Client: The target is the thiamine biosynthesis protein ThiS from Bacteroidales: MKVFLNHQEICVGSRVTLRDLLAGRSMTGDGTSVAVNNRIVDKEEWRETFLANGDKVTVIKSVGIK

My starting nanobody, numbered sequentially along the chain, is: QVQLQESGGGLVQAGGSLRLSCAASGNIPSINYWGWYRQAPGKEREFVASIDIDGDTDYADSVKGRFTISRDNAKNTVYLQMNSLKPEDTAVYYCAVLILRRGPGGTVNDYWGQGTQVTVSS

Structure prediction before any mutation:
Amino acid sequence: MKVFLNHQEICVGSRVTLRDLLAGRSMTGDGTSVAVNNRIVDKEEWRETFLANGDKVTVIKSVGIK
Amino acid sequence: QVQLQESGGGLVQAGGSLRLSCAASGNIPSINYWGWYRQAPGKEREFVASIDIDGDTDYADSVKGRFTISRDNAKNTVYLQMNSLKPEDTAVYYCAVLILRRGPGGTVNDYWGQGTQVTVSS
Repeated sequence: MKVFLNHQEICVGSRVTLRDLLAGRSMTGDGTSVAVNNRIVDKEEWRETFLANGDKVTVIKSVGIK
Repeated sequence: QVQLQESGGGLVQAGGSLRLSCAASGNIPSINYWGWYRQAPGKEREFVASIDIDGDTDYADSVKGRFTISRDNAKNTVYLQMNSLKPEDTAVYYCAVLILRRGPGGTVNDYWGQGTQVTVSS
């Protein structure tokens, strides 16, 4: 299936979670915010979030509040 | 509401240089990501370069060593210096930003400019 990562189309396998996508690209570090279809998905939910064909995934660094 | 305006495009000979600018205006919160993208006729839009809130940059392989992204936070403007231009760099170049809104039900919103044409002749 195909998803968009930061506005780039990429091919992924079936039954891929958000955690699987991010780990394969070394995007699981602290200070990272992740959204699926513009809604932020908290890190504890990444393993339970299955991607669908056409999903828009956005990964950005956030400014820490410290 | 954020508005983006690209400028600096035009016609240039192969081997030449252009500098693109993208200025953000409106009610501007902290911008978490600036990106340049391009789309040639009959092709899908592709990533060119990005700079994040920490100033870390990334580039598509096809432009590494030739293009440089930079920004001026005081002017809310990002730049793309394009050197050693090739005919295959011909495209409409788009600026995009990503803005994080934290909290329960938080979002990441994207805003796009209208694009500027770059044409590289042989």

Consultant: All structures and binding effects here come from prediction, not laboratory measurement.

Client: Is the T107→W mutant a better binder than the starting design?

Consultant: Yes, it's predicted to be better, and it becomes the current lead. In CDR3, T107 rests against the target's N38, whereas tryptophan only grazes N38, R39 and I40. The gain may be indirect, since the binder's Y33 now packs against target N6, and its D110 against target H7.

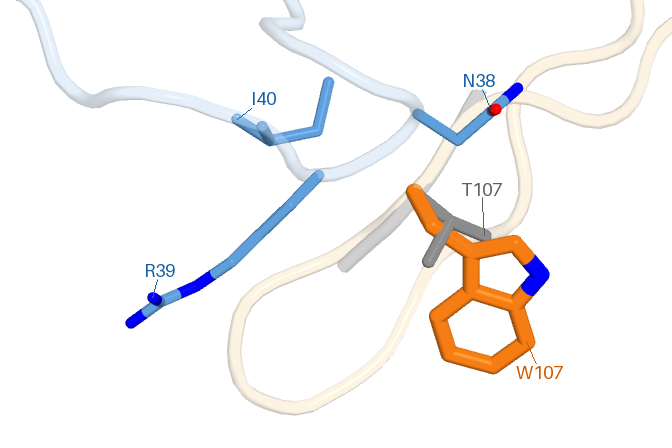
T107→W beside target N38, R39 and I40, with the old side chain gray, the new one orange and target residues blue. Each close-up shows one of several predicted models, with close polar atoms joined by dashes; the description keeps to bonds found in a majority of the models.

Client: What's V108→W likely to do to binding?

Consultant: Likely diminish it sharply, with no reliable pose predicted. CDR3's V108 nestles against target A35 and T58 while its backbone hydrogen-bonds to N38. Tryptophan is probably too bulky to allow that close approach.

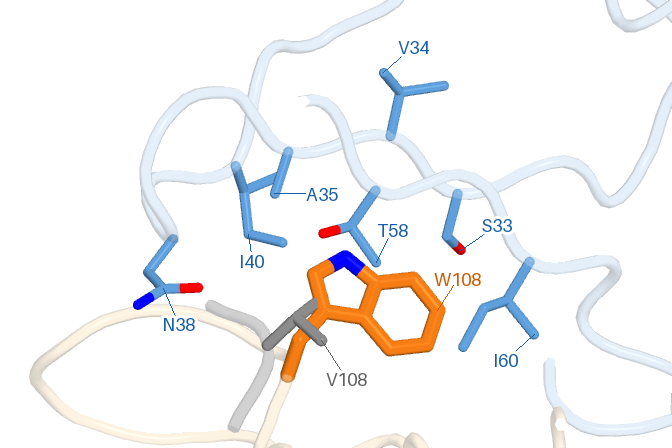
V108→W with target S33, V34, A35, N38, I40, T58 and I60.

Client: Would R102→L hurt the binder's grip?

Consultant: Yes, it's expected to weaken binding. This CDR3 arginine has no consistent target contact, and leucine only brushes target S33. The binder's Y33 gains packing against target I60, but its D110 loses packing against target H7. These shifts don't clearly explain the decline.

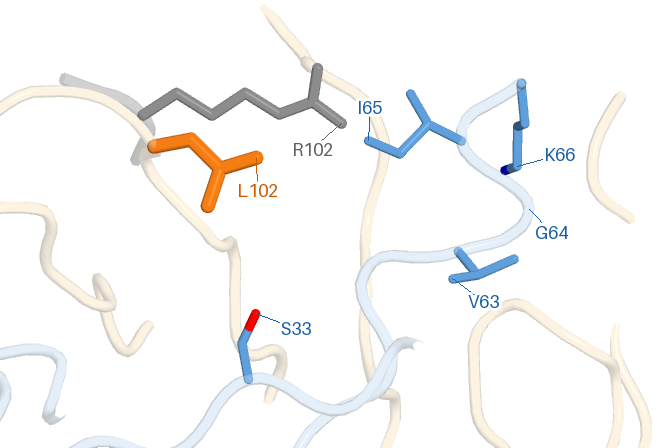
R102→L with target S33, V63, G64, I65 and K66.

Client: Is binding better after Y33→Q, or not?

Consultant: Not. It's predicted to be far worse, with no dependable placement on the target. CDR1's Y33 lies against target N6, and a flexible, polar glutamine presumably can't supply the ring's flat packing surface.

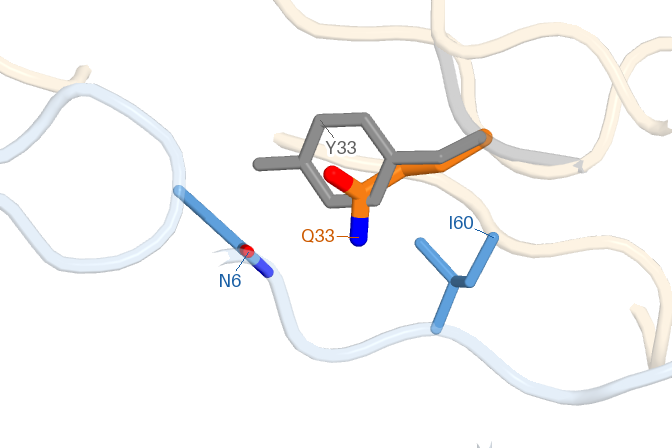
Y33→Q, laid onto the earlier design's pose, with target N6 and I60.

Client: D110→E: keep or toss?

Consultant: Toss; modelled binding worsens. CDR3's D110 hydrogen-bonds to target H7 and N38, packs against H7 and forms a salt bridge with K56. Glutamate retains the salt bridge and the H7 bond but gives up the rest. The binder's Y33, L98 and V108 also lose packing against target N6, T58 and A35, respectively, suggesting that the extra length displaces the loop.

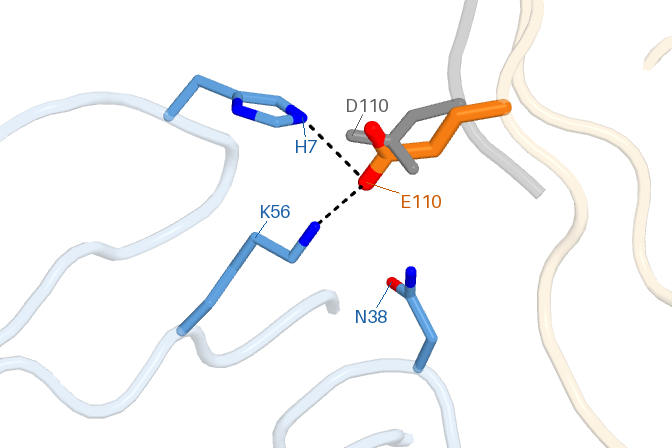
D110→E with target H7, N38 and K56.

Client: Does L100→K make a better binder than the current lead?

Consultant: No, a far poorer one in the prediction, without a credible pose. CDR3's L100 sits against target S33, I40, I60 and S62. Putting a charge between those isoleucines is probably costly.

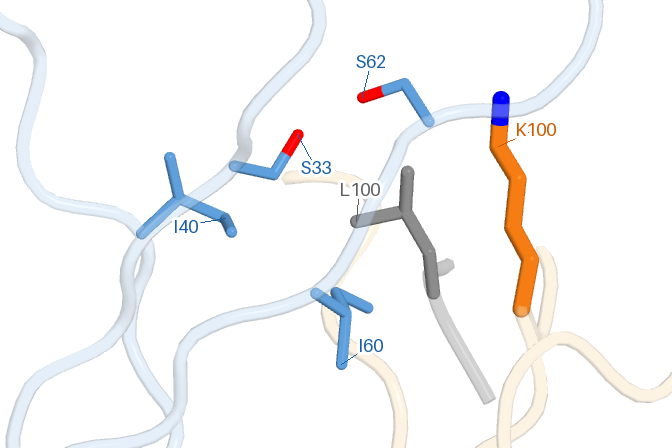
L100→K, laid onto the earlier design's pose, with target S33, I40, I60 and S62.

Client: What's L100→F likely to do?

Consultant: Likely diminish binding greatly, again with no trustworthy pose. Phenylalanine is hydrophobic like leucine, so the patch around target I40 and I60 seems to select for shape as well.

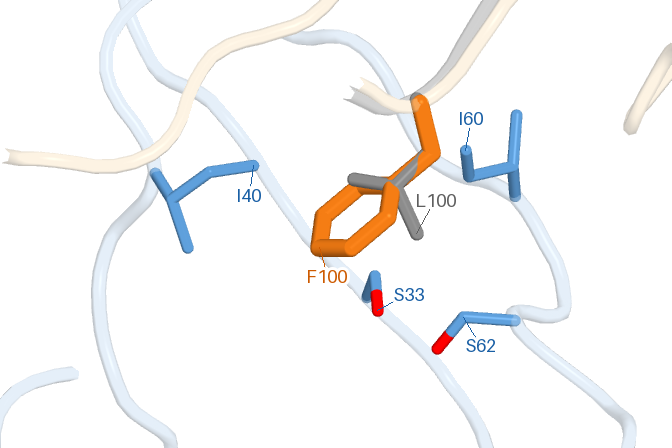
L100→F with target S33, I40, I60 and S62.

Client: Would N32→W hurt the grip?

Consultant: Yes, predicted binding weakens severely, and no convincing pose emerges. CDR1's N32 touches target I60 and hydrogen-bonds to the backbone of K61. A large indole probably can't reproduce that small amide's fit.

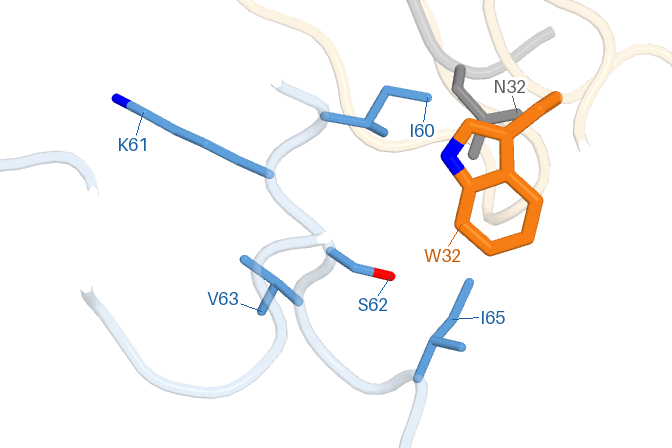
N32→W with target I60, K61, S62, V63 and I65.

Client: Is binding better after Y33→W?

Consultant: No, it's computed to be worse. Tryptophan packs against target I60 but gives up tyrosine's contact with N6. The larger ring may sit less comfortably here.

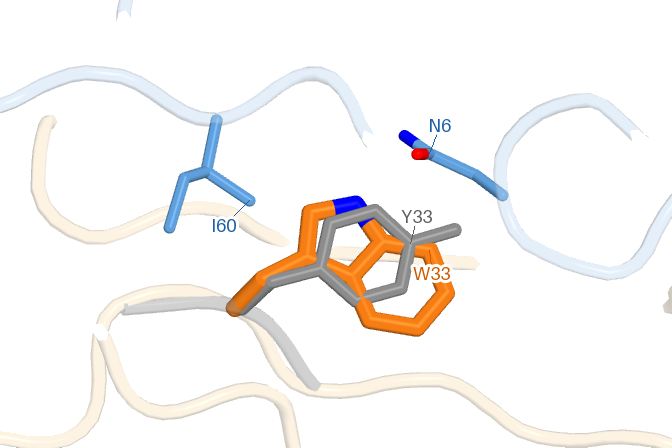
Y33→W with target N6 and I60.

Client: Y33→F: keep or toss?

Consultant: Keep; predicted binding improves, and this mutant becomes the current lead. Phenylalanine packs against target N6 just as tyrosine does, so the contacts don't explain the gain. Taken with glutamine and tryptophan, it suggests that the site prefers a six-membered ring and has no need for the hydroxyl.

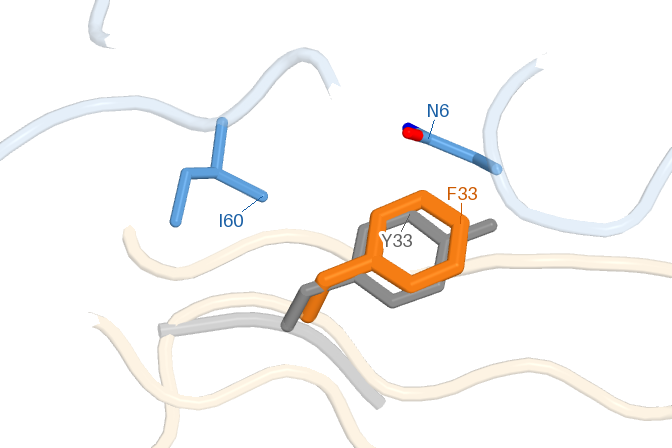
Y33→F with target N6 and I60.

Client: With F33 in place, is the D110→E mutant a better binder?

Consultant: No, it's predicted to be much poorer. Glutamate again holds the hydrogen bond to target H7 and the salt bridge to K56, while losing the N38 bond and H7 packing. The binder's L98 also comes away from target N6 and T58, and its V108 loses a backbone hydrogen bond to N38. The same charge at a longer reach appears insufficient.

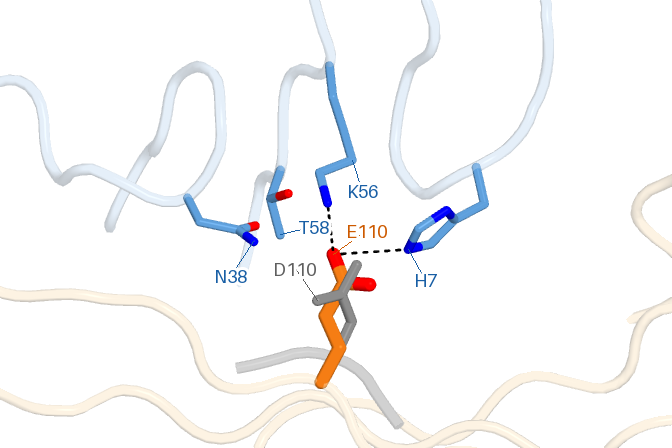
D110→E with target H7, N38, K56 and T58.

Client: What's D52→Q likely to do?

Consultant: Likely enhance binding, so it joins W107 and F33 in the current lead. CDR2's D52 packs against target K61 and forms a salt bridge with it. Glutamine gives up that bridge but hydrogen-bonds to the backbone of target V59 and K61, and packs against I60 and K61. The binder's F33 also reaches target I60. An amide can both donate and accept hydrogen bonds, which probably suits this exposed strand backbone.

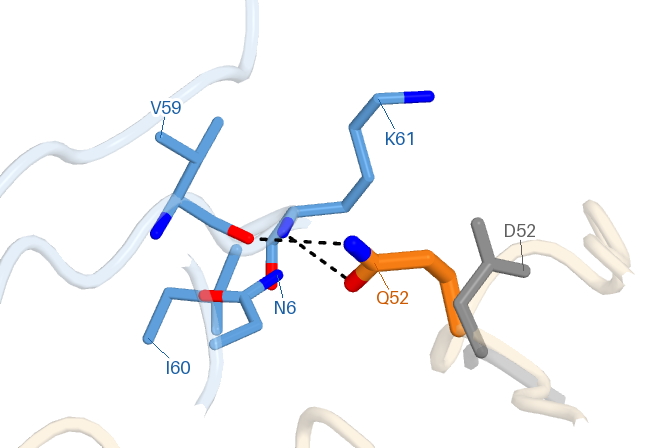
D52→Q with target N6, V59, I60 and K61.

Client: Would G106→P hurt the grip?

Consultant: Yes, it's expected to weaken binding greatly. CDR3's G106 makes a backbone-to-backbone hydrogen bond with target I40, whereas proline merely skims N38. The binder's V108 and D110 each lose a hydrogen bond to target N38, and its L100 leaves target S33. Proline is rigid and lacks a backbone NH, so it probably disrupts the loop's pairing with the target.

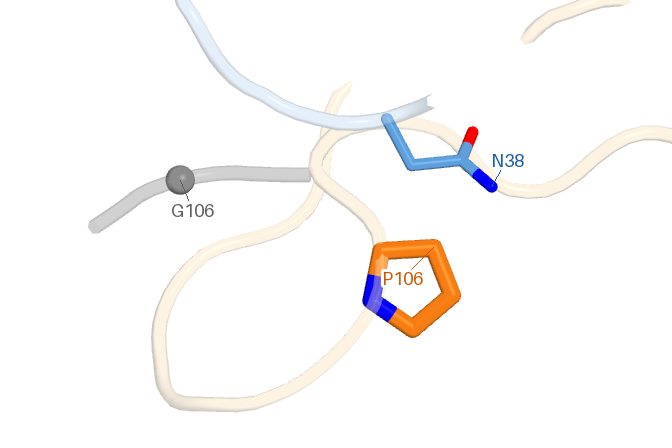
G106→P near target N38, with the old binder laid onto the new pose.

Client: Is binding better after I53→L, or not?

Consultant: Not better; it's about unchanged in the prediction, so I53 stays. This CDR2 isoleucine touches target K61 and V63, while leucine touches V63 and G64. Similar side chains seem to be trading comparable contacts.

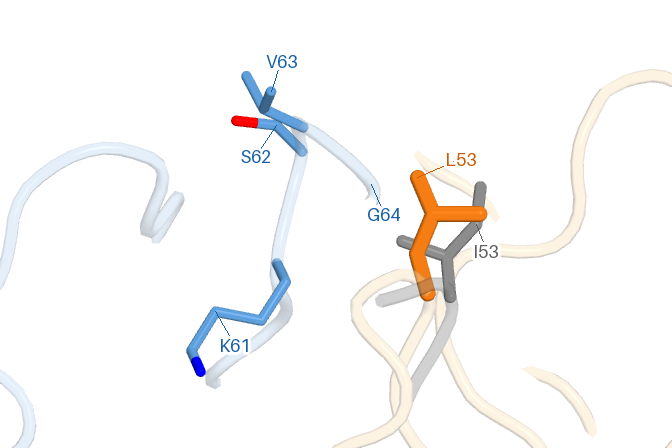
I53→L with target K61, S62, V63 and G64.

Client: D110→G: keep or toss?

Consultant: Toss; computed binding worsens drastically, leaving no reliable pose. Glycine removes the carboxylate that links target H7, N38 and K56, and may loosen CDR3 too.

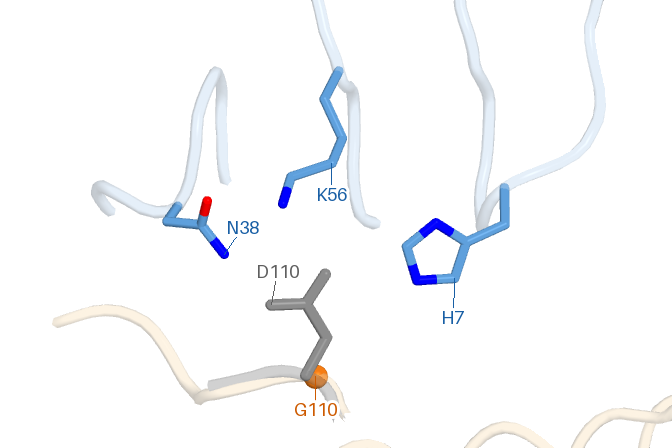
D110→G, laid onto the earlier design's pose, with target H7, N38 and K56.

Client: With F33 and Q52 present, does L100→F give a better binder?

Consultant: No, it's predicted to be far poorer, though this time it has a pose. The ring keeps leucine's contacts with target I40 and I60 but swaps S33 for I65, and the binder's F33 loses target I60. Its bulk may disturb the neighbouring packing.

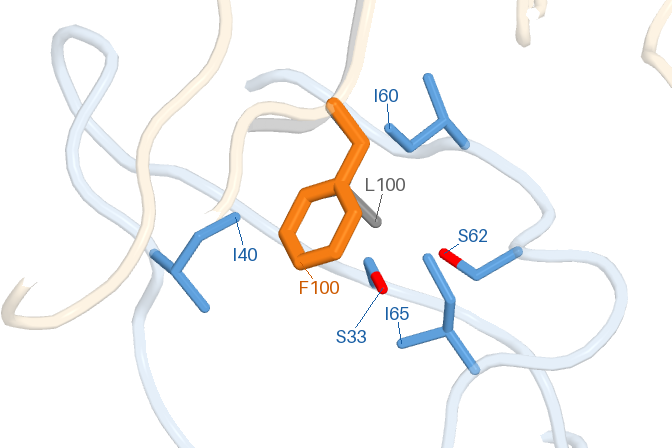
L100→F with target S33, I40, I60, S62 and I65.

Client: Which design comes out best overall?

Consultant: The one carrying the replacements T107→W, Y33→F and D52→Q. It's predicted to bind far better than the start, with a confidently modelled interface. Its sequence is: QVQLQESGGGLVQAGGSLRLSCAASGNIPSINFWGWYRQAPGKEREFVASIQIDGDTDYADSVKGRFTISRDNAKNTVYLQMNSLKPEDTAVYYCAVLILRRGPGGWVNDYWGQGTQVTVSS

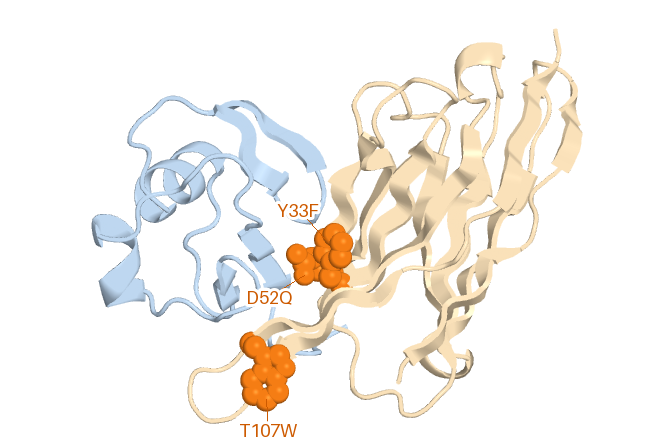
The final complex, with the target pale blue, the binder pale orange and side chains that differ from the start as orange spheres.

Client: What does this target want from a binder?

Consultant: The predictions favor a CDR3 that pairs backbone to backbone with target N38 and I40, through a flexible G106 and a compact V108. Beside these, W107 ends up resting on target R39. They favor leucine at binder position 100 against target I40 and I60, and a short aspartate at 110 joining target H7, N38 and K56.

In CDR1 and CDR2, they favor phenylalanine at 33 against target N6 and I60, and the amides N32 and Q52 bonding to the backbone of the target's V59–K61 stretch. The binder's D54 and D56 supply salt bridges to target K61, though neither is varied here, and position 53 accepts isoleucine or leucine.

They disfavor tryptophan at binder positions 32, 33 and 108, glutamine at 33, lysine or phenylalanine at 100, leucine at 102, proline at 106, and lengthening or removing the side chain at 110.